# Editing a nanobody against a Deinococcus uracil-DNA glycosylase-like protein

Our target is a uracil-DNA glycosylase-like domain-containing protein from Deinococcus: METRALKSEAVRQARLGQVSAPHVEPLNRWVEEQSGEGRWLPYFDPADGGLSARVLLLLESPGPAVSRTRFASMDNPDGTAENLRCLLHLSGLRRADVALWNAVPWQMSEGGVVSPRPAQYAEAAPLTRQVLEQMPHLRVVVLVGRHAERAWPLVGSPLPTLACPHPSPQNFVSRREAAVRALGALVEARKMLSGQEKGATPLPEK

Our starting nanobody, numbered sequentially rather than by an antibody scheme, is: QVQLVESGGGLVQAGGSLRLSCAASGSISSKAHRGWYRQAPGKQRELVAAINSRGSTLYADSVKGRFTLSRDNAKNTVYLQMNSLKPEDTAVYYCNVIEGKVYWGQGTQVTVSS

A model of the two together, with the target as the first chain:
């Protein structure tokens, strides 16, 4: 399993050509429509499920690598993305089943992420609703970190949710149980995908 | 608002040469990332050549030694010199620029006959 693939300029530029692939093209066209001078959104990663995604992984805001890579991606060269990529692998979820997004998705500064203010969460909530409307196969949203949990009520979606501790290296070093719980959340999401019978119940919450 | 206009495409015999141009208008840094991509019928869009803000170039393996990307900052234009063309080079060629968001041109057709 490769991590941090978008560290390579060659991989970044090749992936950029794939933004028009059929499974991501409508989402990435929407991204371009929402983006303008001074405020732009990252692309959905063609390595992920796009329109076919059954699990949405929702974080707070883009990490620092996005200003260089242009993708909301588990292949970004940062520790949070790397940990999430590893946890996805261990959980048995396939990249084809997931999509990655952010509660406040715009990237405004190169090389850094500024924590969103409350008004920005409200301004961004309609964008998350539009993402959900384009993904008819979603079964569950995994809320990655407490800020994503706090943002979710503003979206107003009936989709089931699972809470997942934030997978930053700092959080995993300081709180060993956080990694176990994060893996557990992703395993529960995977189990919900196998529940195909009529009336299947979402996985238990903690 | 940024607009990109590709030109220089056309029909050429195998072994021939073409020079593509991509002129950018609007508020674009002279150091913005610029790239050329191509899409053949039934295939995905693929990287051909790119130049980053530091002036470093990157070429697809299939075009190395035959294609040369250059930049004219005064004209906000990048060029793709395509030599020793092969029928496999037949495609629509698109340029892009990365300046915050990514901007794409409309494309120019290159057809290489045997």
């Amino acid at each position: 399993m490769e991590t941090r693939a978008l560290k390579s300029e060659a991989v970044r530029q090749a992936r950029l050509g794939q933004v028009s692939a059929p499974h991501v093209e409508p989402l990435n066209r929407w991204v371009e429509e929402q983006s303008g001078e001074g405020r732009w959104l990252p692309y959905f990663d063609p390595a992920d499920g796009g329109l076919s995604a059954r699990v949405l992984l929702l974080l707070e805001s883009p990490g620092p690598a996005v200003s260089r890579t242009r993708f909301a991606s588990m292949d970004n060269p940062d520790g949070t993305a790397e940990n999430l990529r590893c946890l996805l692998h261990l959980s048995g979820l396939r990249r084809a089943d997931v999509a990655l997004w952010n509660a406040v998705p715009w990237q405004m500064s190169e090389g850094g992420v500024v924590s969103p203010r409350p008004a920005q969460y409200a301004e961004a909530a309609p964008l998350t609703r539009q993402v959900l409307e384009q993904m008819p196969h979603l079964r569950v949203v995994v809320l990655v970190g407490r800020h994503a949990e706090r943002a979710w009520p503003l979206v107003g979606s009936p989709l089931p949710t699972l809470a997942c501790p934030h997978p930053s290296p700092q959080n995993f070093v300081s709180r060993r149980e956080a990694a176990v719980r994060a893996l557990g959340a992703l395993v529960e999401a995977r189990k919900m995908l196998s529940g195909q019978e009529k009336g299947a119940t979402p996985l238990p919450e903690k | 608002q940024v607009q990109l206009v590709e030109s220089g495409g056309g029909l050429v015999q195998a072994g021939g040469s073409l020079r593509l141009s991509c002129a950018a208008s609007g508020s674009i840094s002279s150091k913005a990332h610029r790239g050329w991509y191509r899409q053949a019928p039934g295939k995905q869009r693929e990287l051909v050549a790119a130049i980053n803000s530091r002036g470093s170039t990157l070429y697809a393996d299939s075009v190395k030694g035959r294609f040369t990307l250059s930049r004219d900052n005064a004209k906000n234009t990048v060029y793709l010199q395509m030599n020793s063309l092969k029928p496999e080079d037949t495609a629509v060629y698109y340029c892009n620029v990365i300046e915050g968001k990514v901007y794409w041109g409309q494309g120019t057709q290159v057809t290489v006959s045997s």

Every structure and change in binding here is computed, not measured.

## E99Q and K101R

With E99Q and K101R, both in CDR3, this binder is predicted to grip the target better. Arg101 does what the lysine did, hydrogen bonding to the backbone of the target's Glu32 and Ser35 and resting against Ser35, Gly36 and Trp40. Position 99, previously without a steady partner, now brushes target Arg70, and binder Ser27 gains a hydrogen bond to target Glu37. We can't credit either edit alone. Both carry forward into the reference, our best design so far.

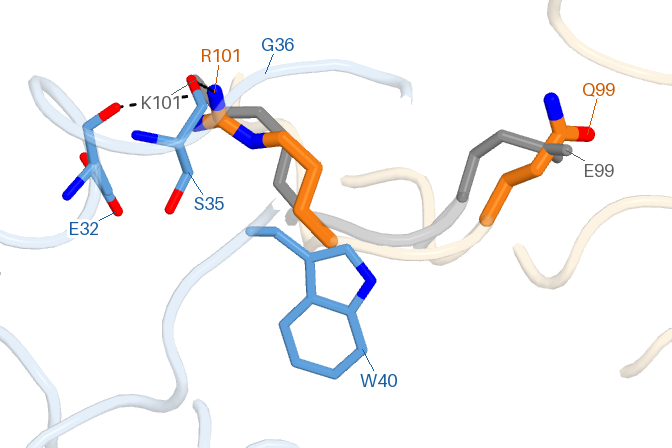
K101R and E99Q beside target Glu32, Ser35, Gly36 and Trp40, with old side chains gray, new ones orange and target residues blue. Throughout, dashed lines are the polar contacts of just the one model drawn; some don't hold up in repeat predictions, and the text doesn't count them.

## N96F and R101W

Looking at N96F and R101W, the predicted binding verdict is unfavorable. In the reference's CDR3, Asn96 grazes target Leu16 and Arg101 holds the target's backbone. The variant docks differently, with Phe96 against target Leu90 and Leu183, and Trp101 against Gly79, Glu82 and Pro169. The aromatic rings may prefer another surface.

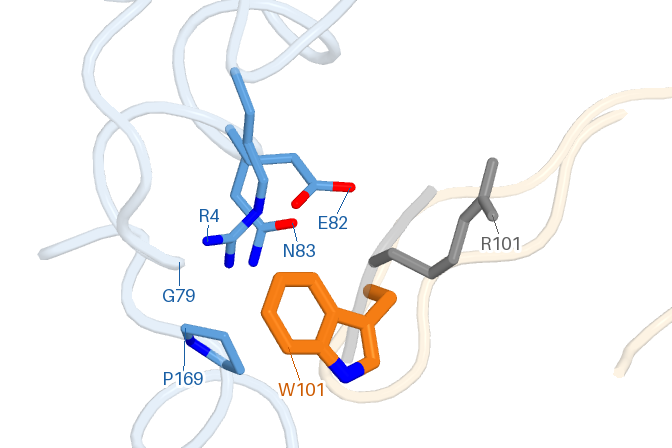
R101W near target Gly79, Glu82 and Pro169, with the old binder laid onto the new pose.

## S27T and Y103G

So here's the deal with S27T and Y103G: modelled binding is far worse. In CDR1, Thr27 loses serine's hydrogen bond to target Glu37. In CDR3, Gly103 gives up tyrosine's light touch on target Gly36 and Glu37, and Arg101 loses its bond to the target's Ser35 backbone. Glycine may loosen the loop, though either edit could be responsible.

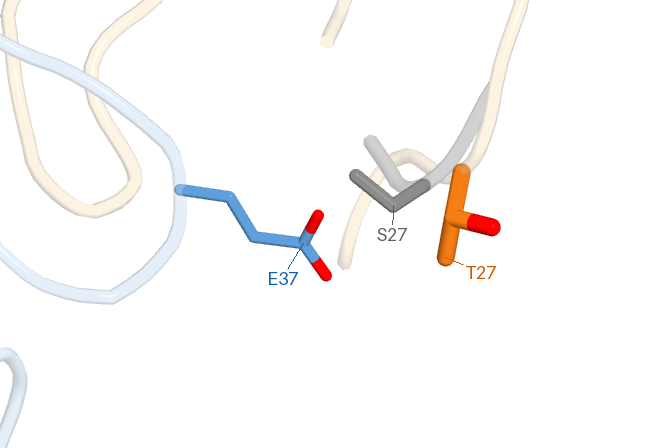
S27T beside target Glu37.

## L58R, I98V and Y103Q

With L58R, I98V and Y103Q, the predicted grip is far weaker. In the reference, CDR2's Leu58 lies against target Ala10 and Gln13, Ile98 against Leu16 and Arg70, and Tyr103 skims Gly36 and Glu37. The variant can't be placed reliably, so we have no new contacts to explain the drop.

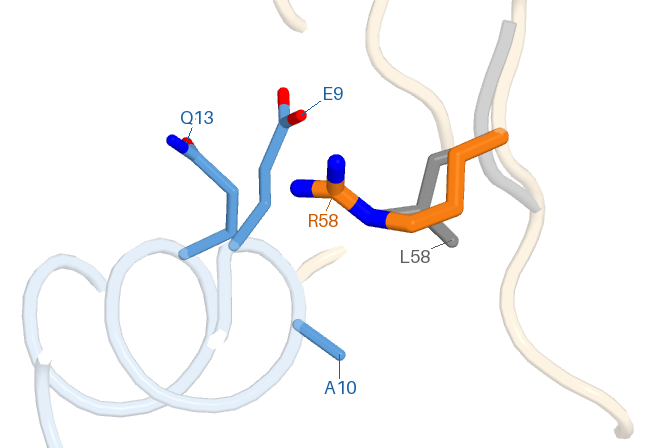
L58R near target Glu9, Ala10 and Gln13, with the variant laid onto the reference's pose.

## N52R and Y103E

For N52R and Y103E, the computed verdict is strongly unfavorable. Asn52, in CDR2, only grazes target Glu9 in the reference, and the variant's position is uncertain. Glu103 might be repelled by the target's Glu37, which the tyrosine brushed, but that's a guess.

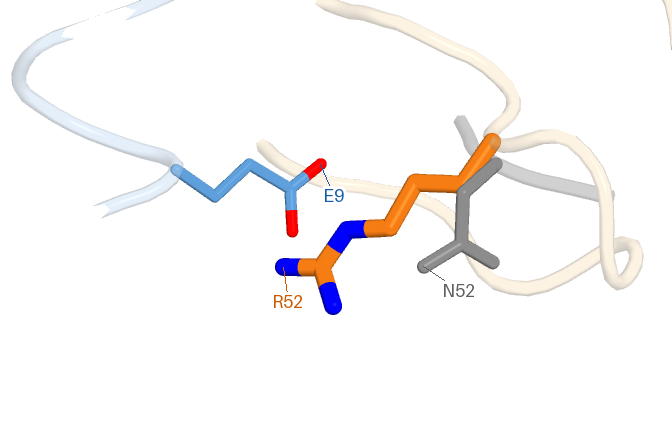
N52R beside target Glu9.

## N52R

Here's the deal with N52R alone: it's predicted to bind far worse. Arginine turns a faint contact with target Glu9 into close packing and a salt bridge, which sounds attractive. But binder Ser27 loses its bond to target Glu37, and binder Leu58 leaves target Gln13. In this setting, the charge pair may cost the binder its fit elsewhere.

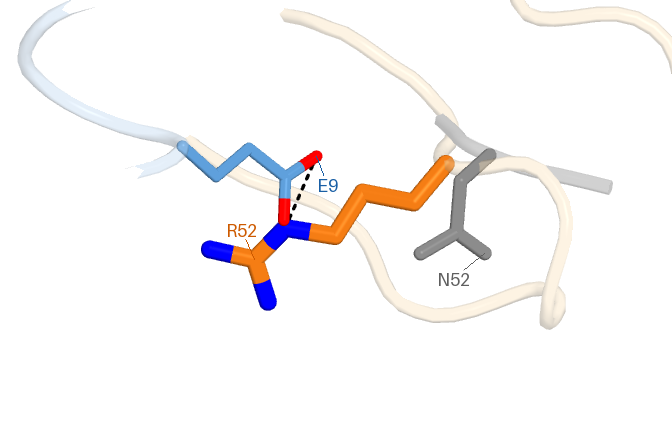
The lone N52R edit with target Glu9.

## N52F, G100R and V102L

With N52F, G100R and V102L, we expect a far poorer grip. Besides Asn52 near target Glu9, these edits replace Gly100, whose backbone hydrogen bonds to target Arg70, and Val102, which nestles against target Tyr43 and Arg70. All three add bulk, so crowding is plausible, but there's no trustworthy pose to check.

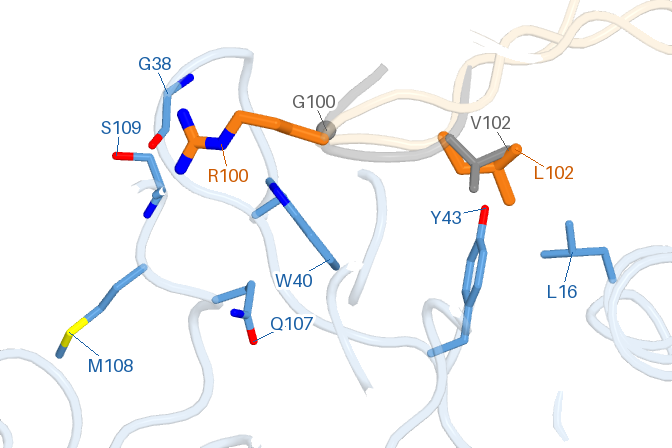
G100R and V102L near target Leu16, Trp40 and Tyr43, with the variant laid onto the reference's pose.

## N52P and L58I

Looking at N52P and L58I, the prediction is strongly unfavorable. Both new CDR2 side chains lean on target Glu9, which Asn52 only skimmed, but leucine's contacts with target Ala10 and Gln13 disappear. Target Glu37 also trades its hydrogen bond with binder Ser27 for one with the binder's Gln1 backbone. Nonpolar contact with a charged glutamate is probably poor compensation.

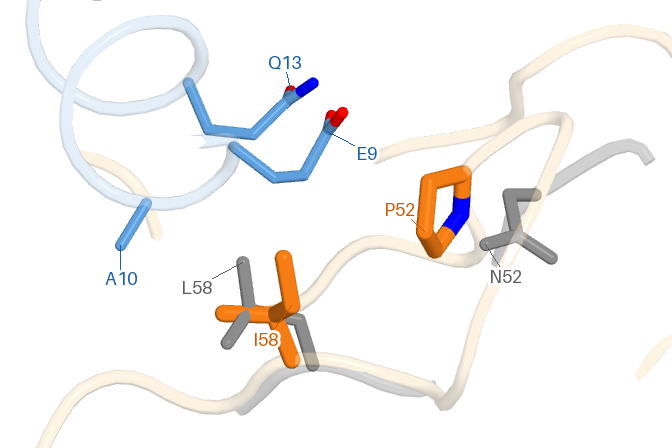
L58I and N52P beside target Glu9, Ala10 and Gln13.

## G100E

So here's the G100E variant: its computed binding is far worse. Gly100 offered its backbone to target Arg70, and with glutamate there, no dependable pose emerges. This CDR3 position may need glycine's small size or its unusual backbone freedom.

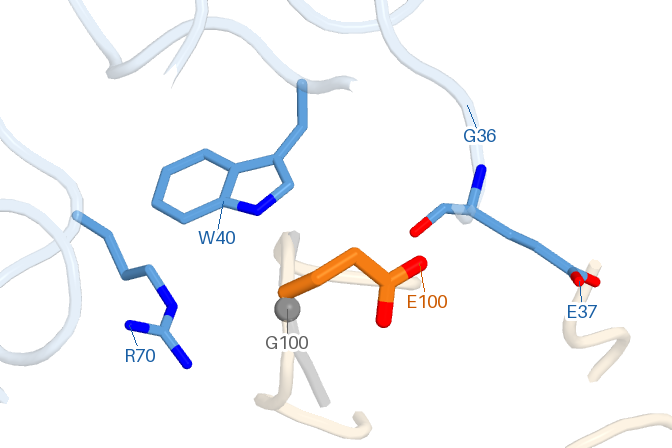
G100E near target Glu37, Trp40 and Arg70, with the variant laid onto the reference's pose.

## H33Q, N52R and I98E

With H33Q, N52R and I98E, this binder is predicted to grip better. Ile98 lay against target Leu16 and Arg70; Glu98 keeps the Leu16 contact and forms a salt bridge with target Arg12. In CDR1, His33 touched and hydrogen bonded to target Gln13, while Gln33 bonds to Glu9. Arg52, like the asparagine, only grazes Glu9. The binder also loses Ser27's bond to target Glu37, Leu58's contact with Gln13 and Arg101's with Gly36.

Notice that N52R hurt on its own, so the other edits either outweigh it or change its effect. All three enter the new reference.

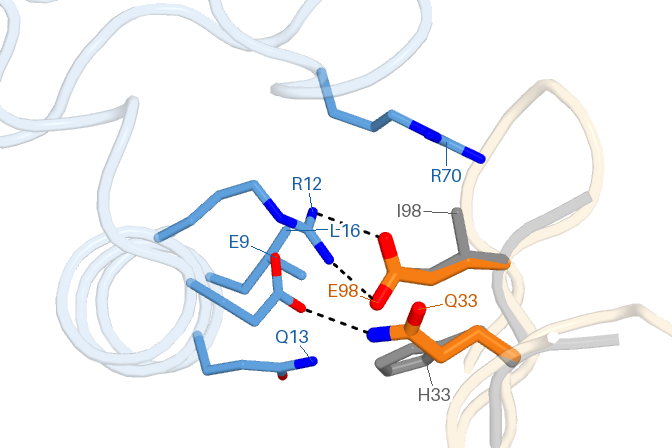
I98E and H33Q among target Glu9, Arg12, Gln13, Leu16 and Arg70.

## R54G

Looking at R54G, the predicted binding verdict is neutral. Neither arginine nor glycine makes lasting contact with the target from this CDR2 position, which probably explains why so little changes. The reference keeps Arg54.

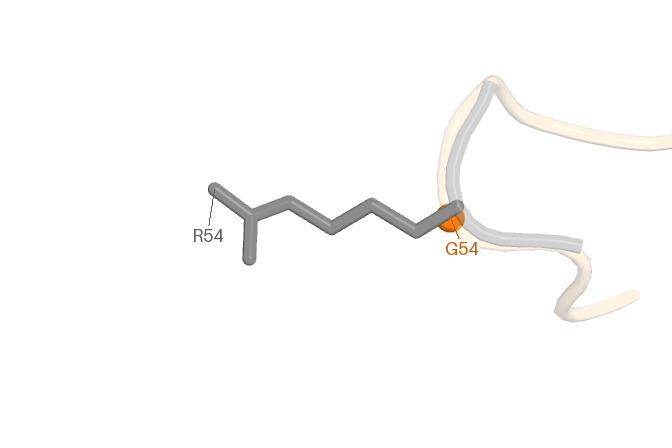
R54G, with no target residue close enough to draw.

## G100D

Here's the deal with G100D: modelled binding is far worse. Asp100 keeps the backbone hydrogen bond to target Arg70 and adds one to Trp40, while binder Gln99's backbone also bonds to Arg70. These gains don't explain the result. Backbone strain or a poorly placed charge might.

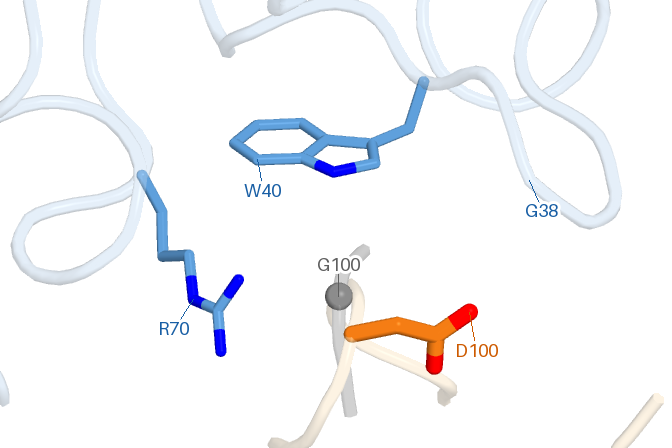
G100D beside target Gly38, Trp40 and Arg70.

## L58N

With L58N, the predicted grip improves. In this reference, Leu58 only brushes target Glu9, whereas Asn58 hydrogen bonds to Gln13 on a target helix. In the binder's framework, Gln44 settles against target Gln18, and Tyr37 loses its bond to the Gln13 side chain. A small amide seems to suit this polar surface better than an underused leucine. This variant becomes the reference.

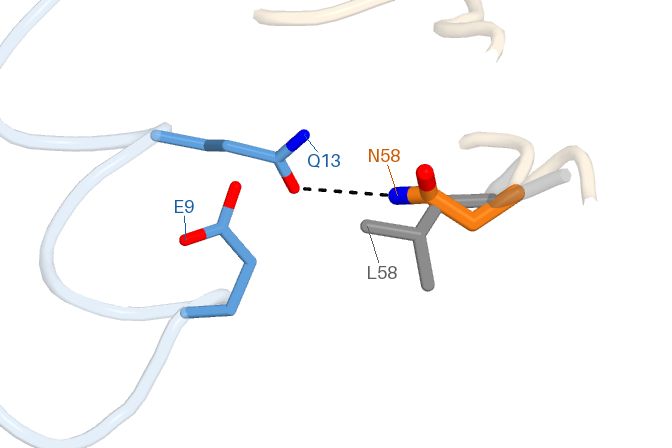
L58N beside target Glu9 and Gln13.

## R101K

For R101K, the computed verdict is about even. Lysine keeps the bonds to the target's Glu32 and Ser35 backbone and still rests on Ser35 and Trp40, though no longer on Gly36. Binder Arg45 gains a bond to the target's Gly17 backbone. Either long, positive side chain appears to serve, and Arg101 stays.

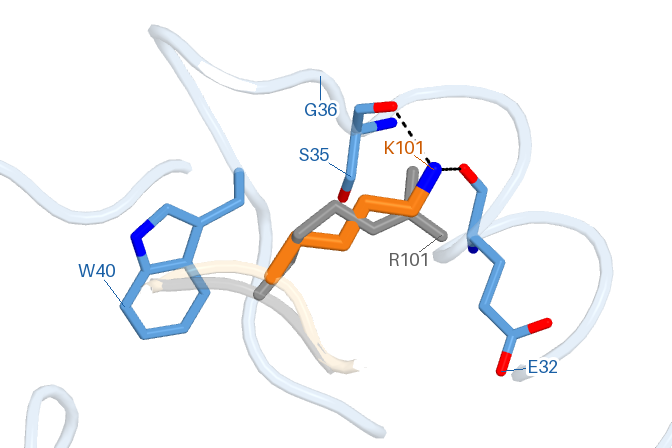
R101K beside target Glu32, Ser35, Gly36 and Trp40.

## G100F

So here's the story with G100F: it's predicted to bind worse. Phe100 retains glycine's backbone bond to target Arg70, adds one to Trp40 and presses against Glu37 and Trp40. Binder Gln99's backbone also bonds to Arg70, but Arg101 loses its bond to the target's Glu32 backbone. Making room for a side chain may distort the loop.

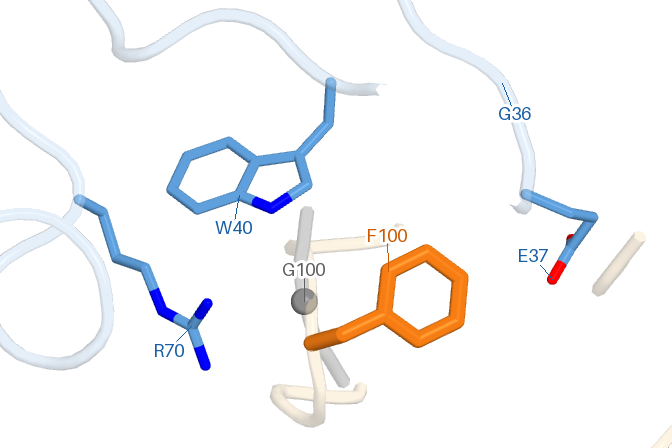
G100F among target Gly36, Glu37, Trp40 and Arg70.

## E98S

With E98S, the modelled grip is far weaker. Ser98 bonds to target Arg70 through its backbone, but the Arg12 salt bridge and Leu16 contact are gone. Binder Gln44 releases target Gln18, and Arg101 loses its bond to target Glu32. A hydrogen bond from Gln33 to target Gln13 and a salt bridge from Arg52 to target Glu9 don't make up for it. Glutamate's reach and charge both seem useful here.

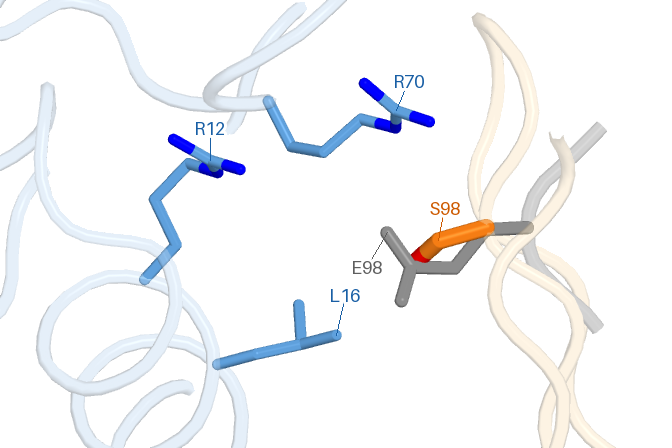
E98S beside target Arg12, Leu16 and Arg70.

## E98G and G100R

Looking at E98G and G100R, the predicted verdict is strongly unfavorable. Gly98 loses target Arg12 and Leu16 and takes over the backbone bond to Arg70, while Arg100 lies on target Trp40 and forms a salt bridge with Glu110. Binder Tyr37, Ala50 and Ile51 gain contact with target Gln13 as Leu47 loses it, and Gln44 leaves target Gln18. Other edits at each position hurt alone, so both may contribute.

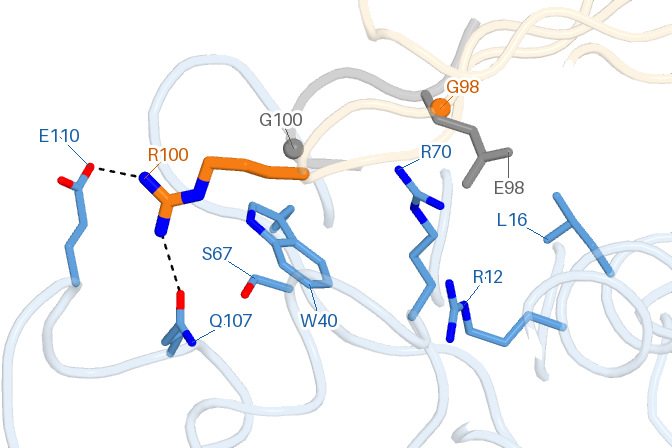
G100R and E98G among target Arg12, Leu16, Trp40, Arg70 and Glu110.

## G100D with Asn58 in place

And here's the deal with G100D on the current reference: it's expected to bind worse. As before, Asp100's backbone bonds to target Trp40 as well as Arg70, and binder Gln99 gains a backbone bond to Arg70. Again the contacts don't account for the loss, and Gly100 stays.

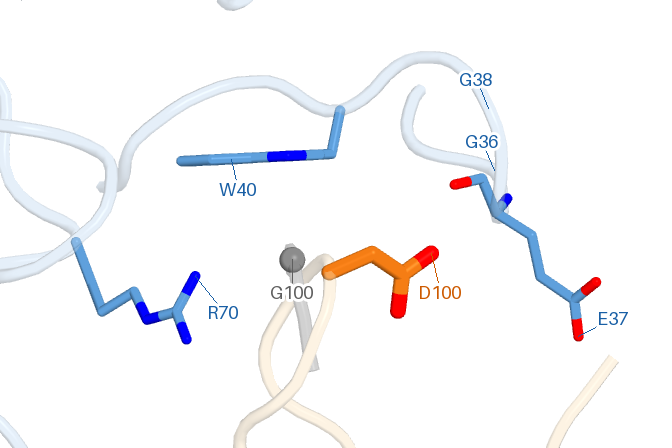
G100D beside target Gly36, Glu37, Gly38, Trp40 and Arg70.

## H33Q, N52R, L58N, I98E, E99Q and K101R together

Our best design is the reference that L58N gave us. It has a confidently modelled interface and is predicted to bind far better than the start: QVQLVESGGGLVQAGGSLRLSCAASGSISSKAQRGWYRQAPGKQRELVAAIRSRGSTNYADSVKGRFTLSRDNAKNTVYLQMNSLKPEDTAVYYCNVEQGRVYWGQGTQVTVSS

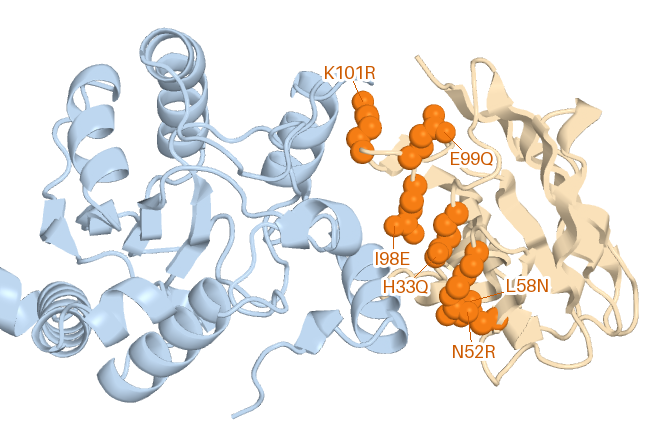
The whole final complex, with the target pale blue, the binder pale orange and side chains that differ from the start as orange spheres.

So what does this target want? In the binder's CDR3, the predictions favor glutamate at 98 to reach target Arg12 and Leu16, glycine at 100 beside Arg70, and arginine or lysine at 101 for the Glu32 and Ser35 backbone. In CDR2, they favor a small amide at 58 facing target Gln13.

Other binder contacts are never tested alone: Gln33 with target Glu9, Val102 with Tyr43 and Arg70, and Tyr103 with Glu37. The unedited framework contributes too, with Tyr37, Gln44, Arg45, Leu47 and Trp104 along the target's helical stretch from Gln13 to Gln18.

The predictions argue against adding a side chain at 100 or shortening the one at 98 and, less certainly, against replacing Tyr103. They also warn against chasing a salt bridge from position 52 to target Glu9 at the expense of contacts elsewhere.